# Designing a minibinder against CinA

The target is the bacterial damage-inducible protein CinA.

Target sequence: MKNLESLVKQLKGNNIKVAVAESCTGGLLAAELTSIPGSSEFFEIGLITYSNEAKINLLGVKNSTIQQYGAVSENTAKEMALRIRDIANAHIGIAITGIAGPGGGSKDKPVGLVYIGIAMENNILIYKHLFAGNRKNIRKQSVSSAIANSLLLLMEER

Starting binder sequence: MYLTIPRDDSFYEKVKAAADKIGIKYKRYALSEDGDDYTITIRVKNENKKKQDAFDDAVQELYLEFVAEEQ

Computed backbone of the complex, before any changes:
Amino acid sequence: MKNLESLVKQLKGNNIKVAVAESCTGGLLAAELTSIPGSSEFFEIGLITYSNEAKINLLGVKNSTIQQYGAVSENTAKEMALRIRDIANAHIGIAITGIAGPGGGSKDKPVGLVYIGIAMENNILIYKHLFAGNRKNIRKQSVSSAIANSLLLLMEER
Amino acid sequence: MYLTIPRDDSFYEKVKAAADKIGIKYKRYALSEDGDDYTITIRVKNENKKKQDAFDDAVQELYLEFVAEEQ
């Protein structure tokens, strides 16, 4: 994957540390990032906060955020990204929360809805996705998007 | 904010029409040169929460219609 290789080159070249918080992707982002030899140079920690309670108790997402906006929301993705970065004392926090299906969707939050949050320096950007495809497709697209957008954000900030 | 949706010309035209009607400024955002052929990403620049909420609702409704038609 050209984006993965380019991202890793930027992270190593600038001595940048990354931490990730995943939900619907189940650890696939961390697996992809650590698939490159020498990933310990930039990869700090990955948490898989699959339940609301894990997001609140382990990651520190506010209970009020989940009650008001739900676990799949830009507000929750923002807090997940900021919290994982702080926990890891990393430069970049990447969060993924969404509905990979086939169940779990609603009219207001359909299957394929995925929010990715990226926290870096003074920026926190939220990327909303409406992915088509089955559960595997949605999870894979989520990981690809997180990597691509992290790379682009790094290049824009430089 | 960035919005990524399925790559479908008809669907994208409807999304653009919704943005225009609501008054949302946007532009096509290209990822890396070997980007995803299955999606379109736009960058949405908007500080008005009511307009953003209306746009989000419109896109979600269009998406549900798109998914129902594609089965």

Every structure here is computed, and every gain, loss or tie in binding is an estimate rather than a measurement.

## The opening strand and the region around position 33

The first design combines Y2→K and L64→A, and the predicted result is a setback. In the starting binder, Y2 of the first strand lies against target Y127 and pairs its backbone with target K128, while L64 of the third helix rests on target K107. The variant cannot be placed on the target with confidence. Both changes give up hydrophobic surface, so either could be responsible. The starting binder remains the working design.

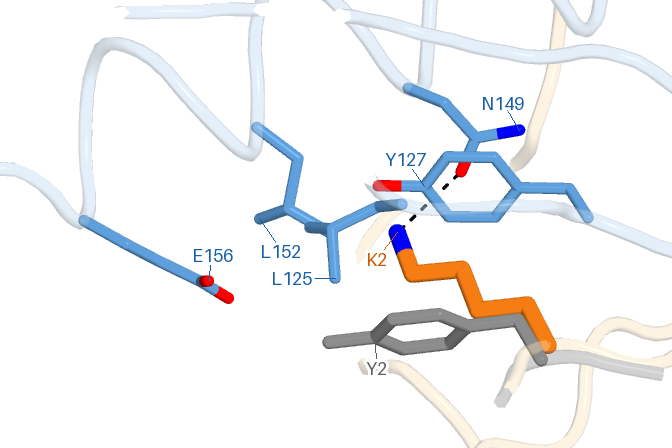
Y2→K near target Y127, L152 and E156, with the old side chain in gray, the new one in orange and target residues in blue. In every panel, a dashed line is a polar contact in that particular model; some don't hold up in repeat predictions, and the text doesn't count them.

The S32→G variant, built from the working design, is predicted to be the stronger binder. This loop position only grazes target N3 and L152, before and after. The gains lie elsewhere: binder D34 now hydrogen-bonds to the backbone of target N3, and binder Q60 to that of target K107. Glycine permits backbone angles that other residues resist, which may help the neighboring D34 settle. S32→G is carried forward.

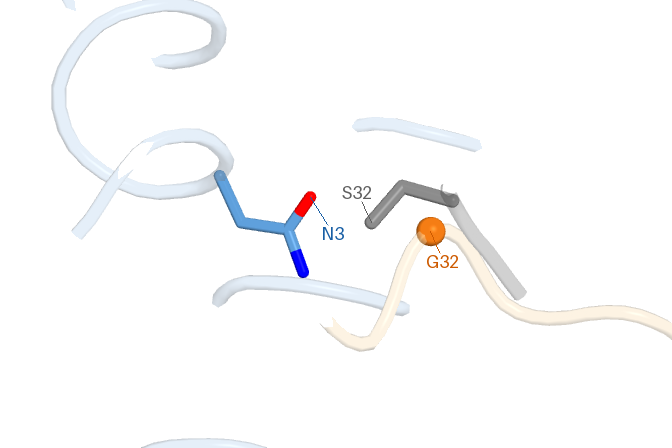
S32→G beside target N3.

At a glance, L3→Q with D34→F seems to hurt predicted binding badly. Binder L3 normally leans on target K128, and D34, in the second helix, sits against target K2 and N3 and hydrogen-bonds to their backbone. No reliable pose emerges for the variant. Glutamine makes a greasy contact polar, and phenylalanine cannot reproduce aspartate's hydrogen bonds, but their effects cannot be separated. Both are discarded.

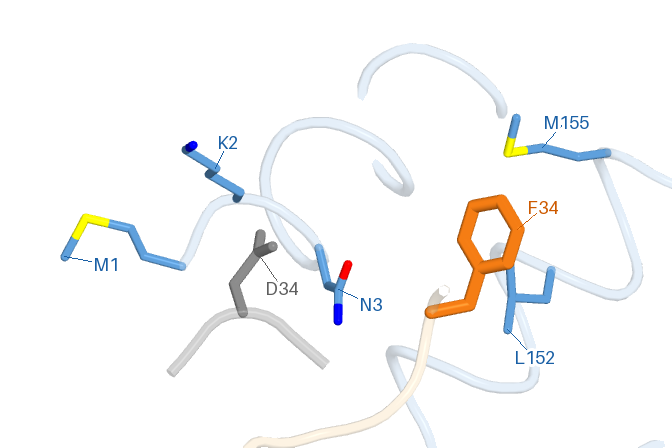
D34→F near target M1, K2 and N3, with the variant laid onto the earlier design's pose.

With E33→K, the modelled interaction is undermined. Binder E33 only brushes target N3, and the lysine makes no lasting contact, yet neighboring D34 loses its packing against target K2 and its bond to the N3 backbone. A positive charge may be unwelcome so near the target's K2. E33 stays.

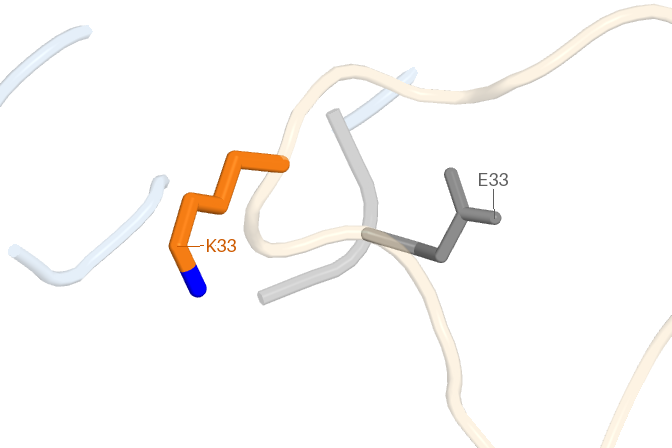
E33→K, with the old binder laid onto the new pose and no target residue close enough to draw.

## The strands and their connecting loops

According to the model, K45→L probably leaves affinity about where it is. Neither side chain at this loop position keeps contact with the target, which likely explains why trading a charge for a hydrophobic group matters so little. The working design keeps K45.

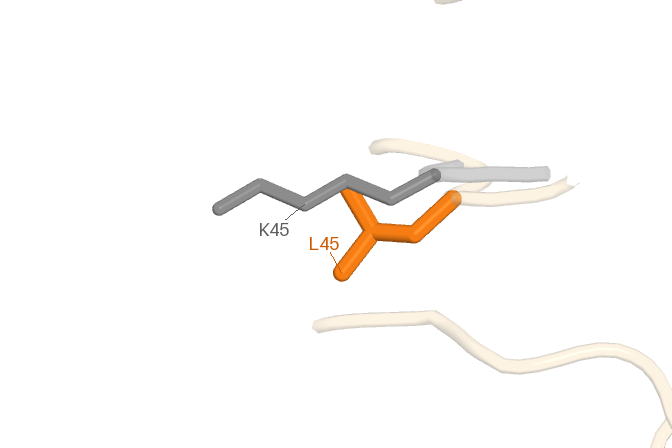
K45→L, with no target residue close enough to draw.

For T39→P, the prediction is a major setback. Binder T39 sits in the third strand, against target F131, and with proline there the complex has no dependable pose. Proline lacks a backbone NH and restricts the chain's angles, so it probably distorts the strand that presents this contact. The change is dropped.

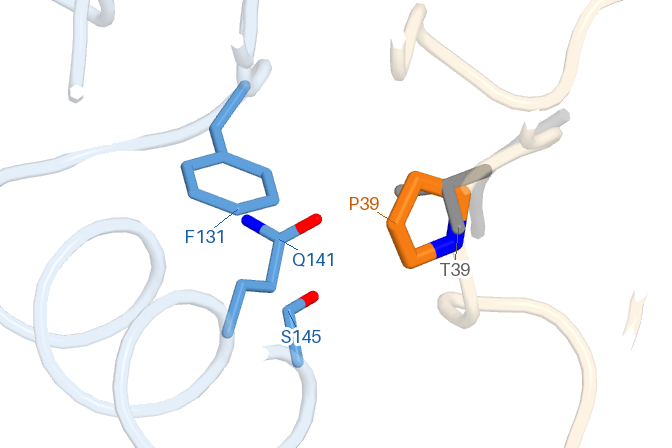
T39→P near target F131, Q141 and S145.

Made from the same working design, the I5→R variant is predicted to be a much weaker binder. Binder I5, in the first strand, has only a glancing contact with target L130, too little to explain why the variant finds no confident placement. One inference is that isoleucine supports the strand or the binder's own packing in a way that a long, charged arginine cannot. I5 is retained.

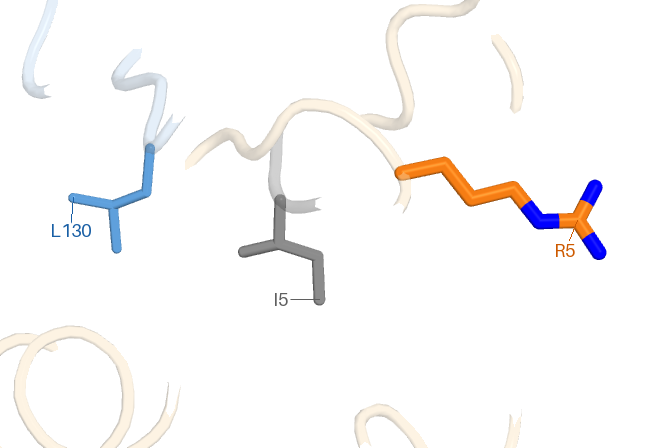
I5→R beside target L130, with the variant laid onto the earlier design's pose.

M1→I appears to hurt binding in the model. At the tip of the first strand, binder M1 reaches across target E74, Y115, I126 and K128, whereas isoleucine touches only I126. Binder Q60 also loses its bond to the backbone of target K107. Methionine's long, flexible chain seems to cover this patch better than a shorter, branched one, and it stays.

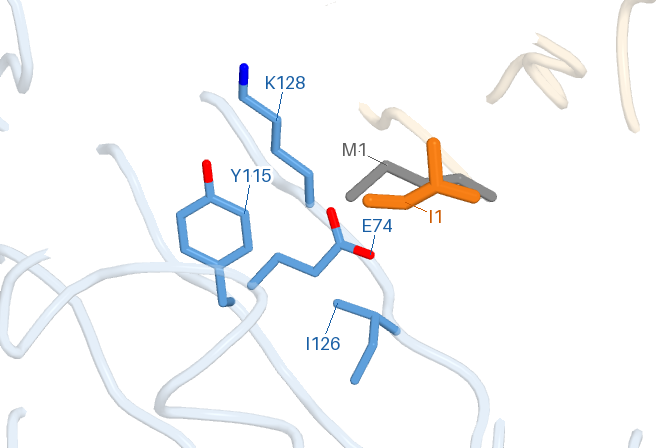
M1→I among target E74, Y115, I126 and K128.

Y29→N severely undermines the predicted interaction. Binder Y29 extends from a loop to rest on L152, in a target helix, and the asparagine variant has no trustworthy pose. A small polar amide is a poor substitute for a ring against leucine, though the tyrosine may also help hold the binder's loop in shape. The working design is unchanged.

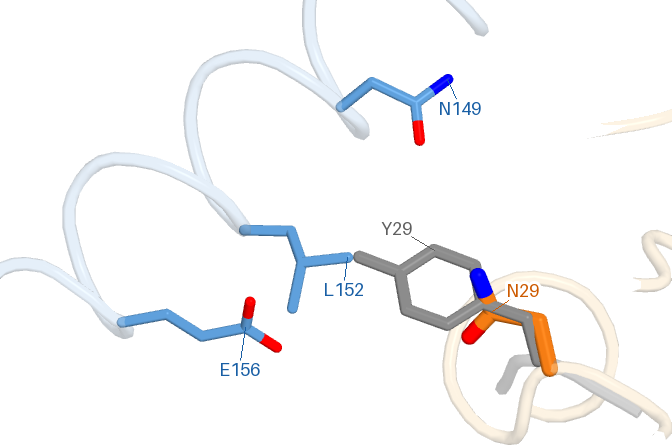
Y29→N near target N149, L152 and E156.

## The third helix and the surface facing target L152

By the model's estimate, Y63→F probably boosts affinity a great deal. Binder Y63, in the third helix, nestles against target P110, L130 and F131, and hydrogen-bonds to the backbone of V111 and F131. Phenylalanine keeps the packing and gives up those bonds, while binder D34 gains a hydrogen bond to target N3. Losing hydrogen bonds can pay off: a buried hydroxyl must shed its water and satisfy strict geometry, and a plain ring may fit this largely nonpolar site at less cost. Y63→F joins the working design.

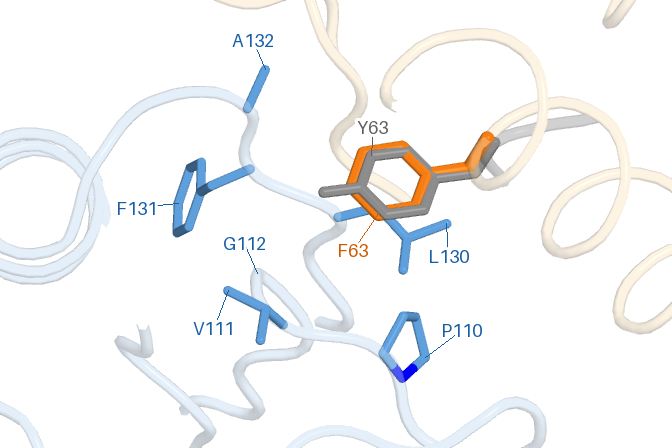
Y63→F among target P110, V111, L130 and F131.

The pair Y2→F and E70→A comes out as neutral in the prediction. Binder F2 keeps tyrosine's contact with target Y127 and its backbone pairing with target K128. Binder E70, late in the third helix, only skims target A132, and alanine loses that touch. Alongside the earlier lysine design, this suggests that the ring at position 2 matters more than its hydroxyl, although neither substitution is tested alone. Neither change is adopted.

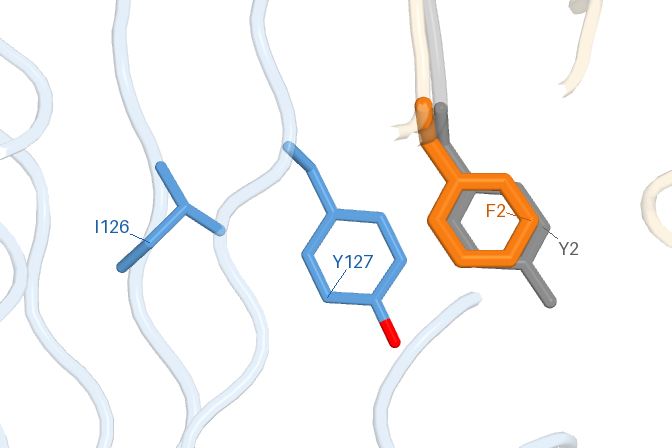
Y2→F beside target I126 and Y127.

The L31→I variant is expected to bind more weakly than the working design. Binder L31, in a loop, hydrogen-bonds through its backbone to target N3. Isoleucine loses that bond and lies against target L152 instead. Since both residues have the same backbone groups, the new side-chain shape presumably shifts the loop. L31 is kept.

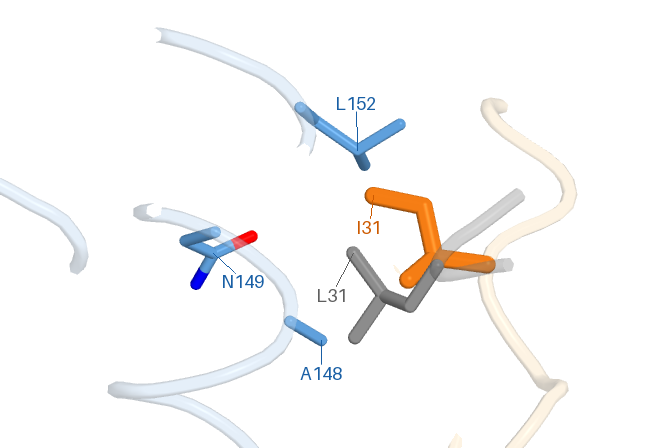
L31→I near target A148, N149 and L152.

D34→H together with D56→I looks very harmful to predicted binding. Binder D34 gives up its hydrogen bonds to target N3 and the K2 backbone, and the histidine rests on target L152 instead. Binder L31 loses its bond to N3 too. In the third helix, D56 is only loosely touching target K128; isoleucine packs against that lysine but cannot complement its charge. Losing either aspartate could explain the result, and both are retained.

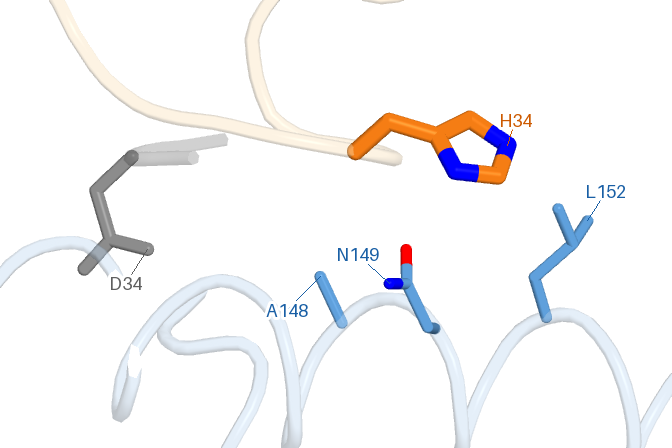
D34→H near target A148, N149 and L152, with the old binder laid onto the new pose.

With L31→F, the computed interaction is weakened. The ring meets target A148 and L152, and binder F63 picks up target A132, but binder positions 31 and 34 each lose a hydrogen bond to target N3. As with isoleucine, more contact with the target helix seems not to make up for disturbing the loop. Leucine stays.

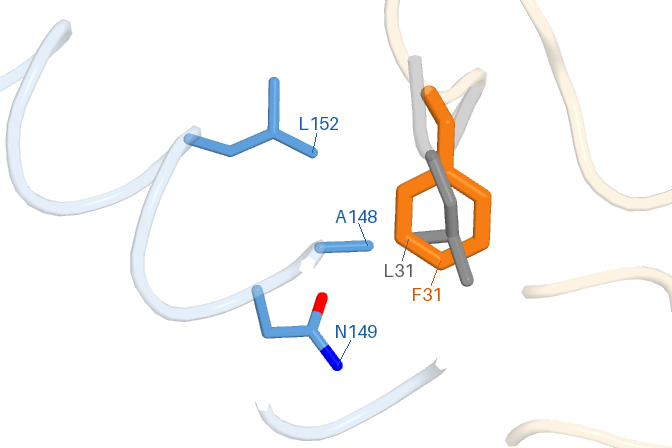
L31→F near target A148, N149 and L152.

## The edge facing target F131 and A132

In the model, P6→V probably lowers affinity sharply. At the end of the first strand, valine touches target A132 just as proline does. Binder Q60 even gains a hydrogen bond to target K128 and contact with L130, and binder L64 meets target K107. The contacts do not explain the loss; proline's rigid backbone may be what matters. The change is rejected.

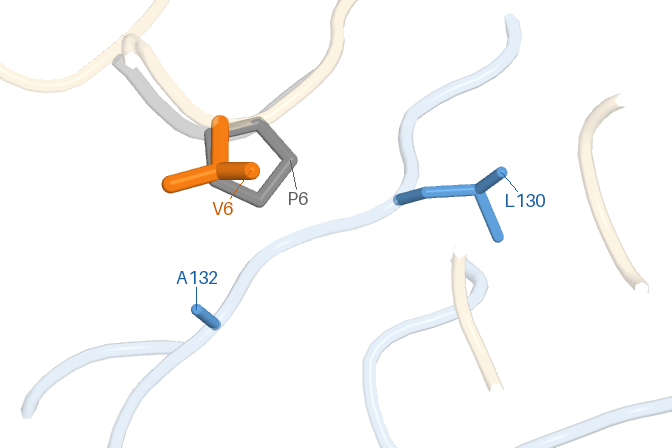
P6→V beside target L130 and A132.

For P6→K with E61→M, the forecast is a large setback. Binder K6 only grazes target L130 and A132, and M61, in the third helix, loses glutamate's faint contact with target K107. Binder D34 loses a bond to target N3. New polar contacts do not compensate: binder T4 and Q60 hydrogen-bond to target H129 and K128, respectively, and binder R43 forms a salt bridge with target E156. The valine result makes the missing proline the likelier cause, though E61→M may contribute. Neither is kept.

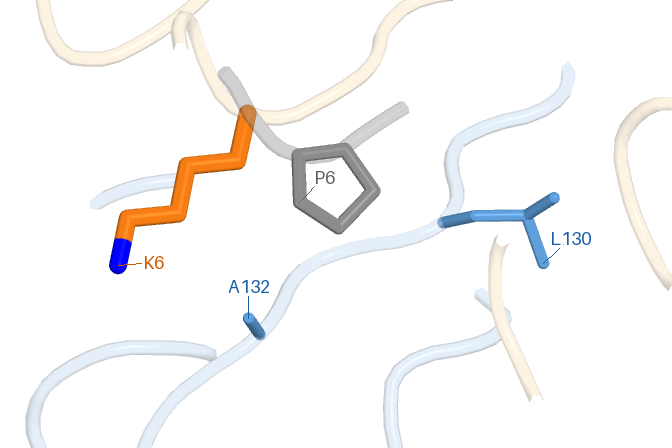
P6→K beside target L130 and A132.

The variant carrying D37→L and T39→N is predicted to bind more strongly than the working design. Position 37, in the binder's second helix, has no lasting target contact either way. Binder N39 preserves the packing on target F131 and adds a hydrogen bond to Q141. Elsewhere, binder E33 settles against target K2 and binder Q60 engages target K128 and L130, while D34 loses a bond to target N3. Asparagine's amide, on a backbone that keeps its NH, offers a plausible explanation, but an indirect effect of L37 cannot be excluded. Both changes are carried forward.

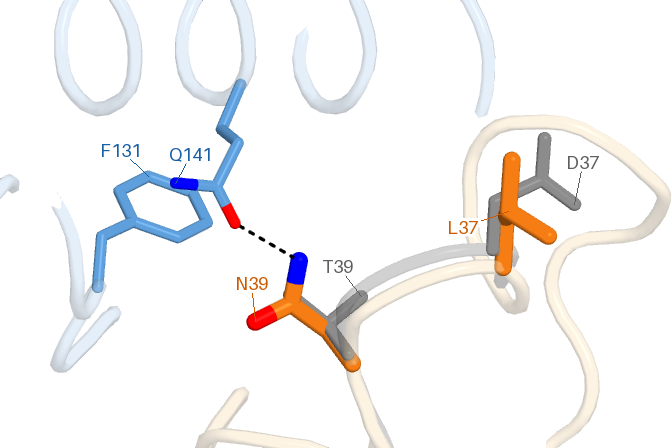
T39→N and D37→L, with target F131 and Q141.

## The complete interface

The best design overall carries S32→G, D37→L, T39→N and Y63→F. It is predicted to bind far better than the starting binder, and its interface is modelled with confidence.

Final binder sequence: MYLTIPRDDSFYEKVKAAADKIGIKYKRYALGEDGDLYNITIRVKNENKKKQDAFDDAVQELFLEFVAEEQ

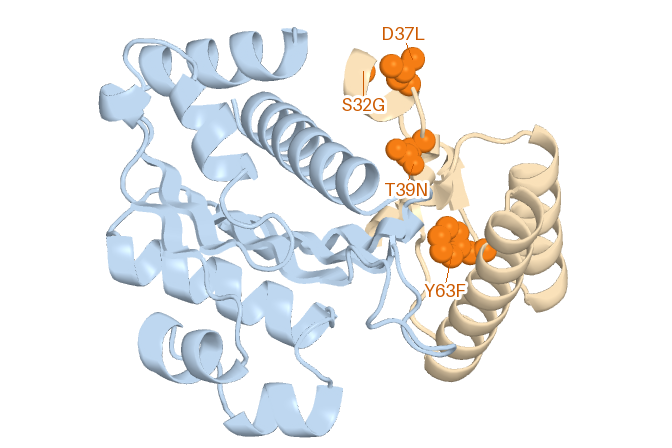
The final complex, with the target in pale blue, the binder in pale orange and the side chains that differ from the start as orange spheres.

The predictions favor a binder that lays its first strand along the target strand from I126 to F131, with binder positions 2 and 4 pairing through the backbone with target K128 and L130. Along it they favor a long, flexible methionine at position 1, hydrophobic isoleucine at 5 and proline at 6. An aromatic ring at 2 and leucine at 3 also look suitable, on the weaker evidence of paired changes.

On the third helix, the clearest predicted preference is for phenylalanine at binder position 63, against target P110, L130 and F131. Around it in the final model, binder D56 forms a salt bridge with target K128, Q60 hydrogen-bonds to K128 and the D108 backbone, and L64 covers K107 and P110. At binder position 39, a small polar side chain that rests on target F131 and reaches Q141 appears to suit.

Near target K2, N3 and L152, the predictions favor keeping binder Y29, L31 and E33, with glycine at 32. Aspartate is the safer choice at 34, although it makes no firm target contact in the final model and its ring-bearing replacements appear only in pairs.

The predictions argue against proline at 39, positive charge at 5 or 33, reshaping the side chain at 31 and replacing P6. They also caution against judging a change by its new contacts alone, since several designs gain contacts here and still lose predicted affinity.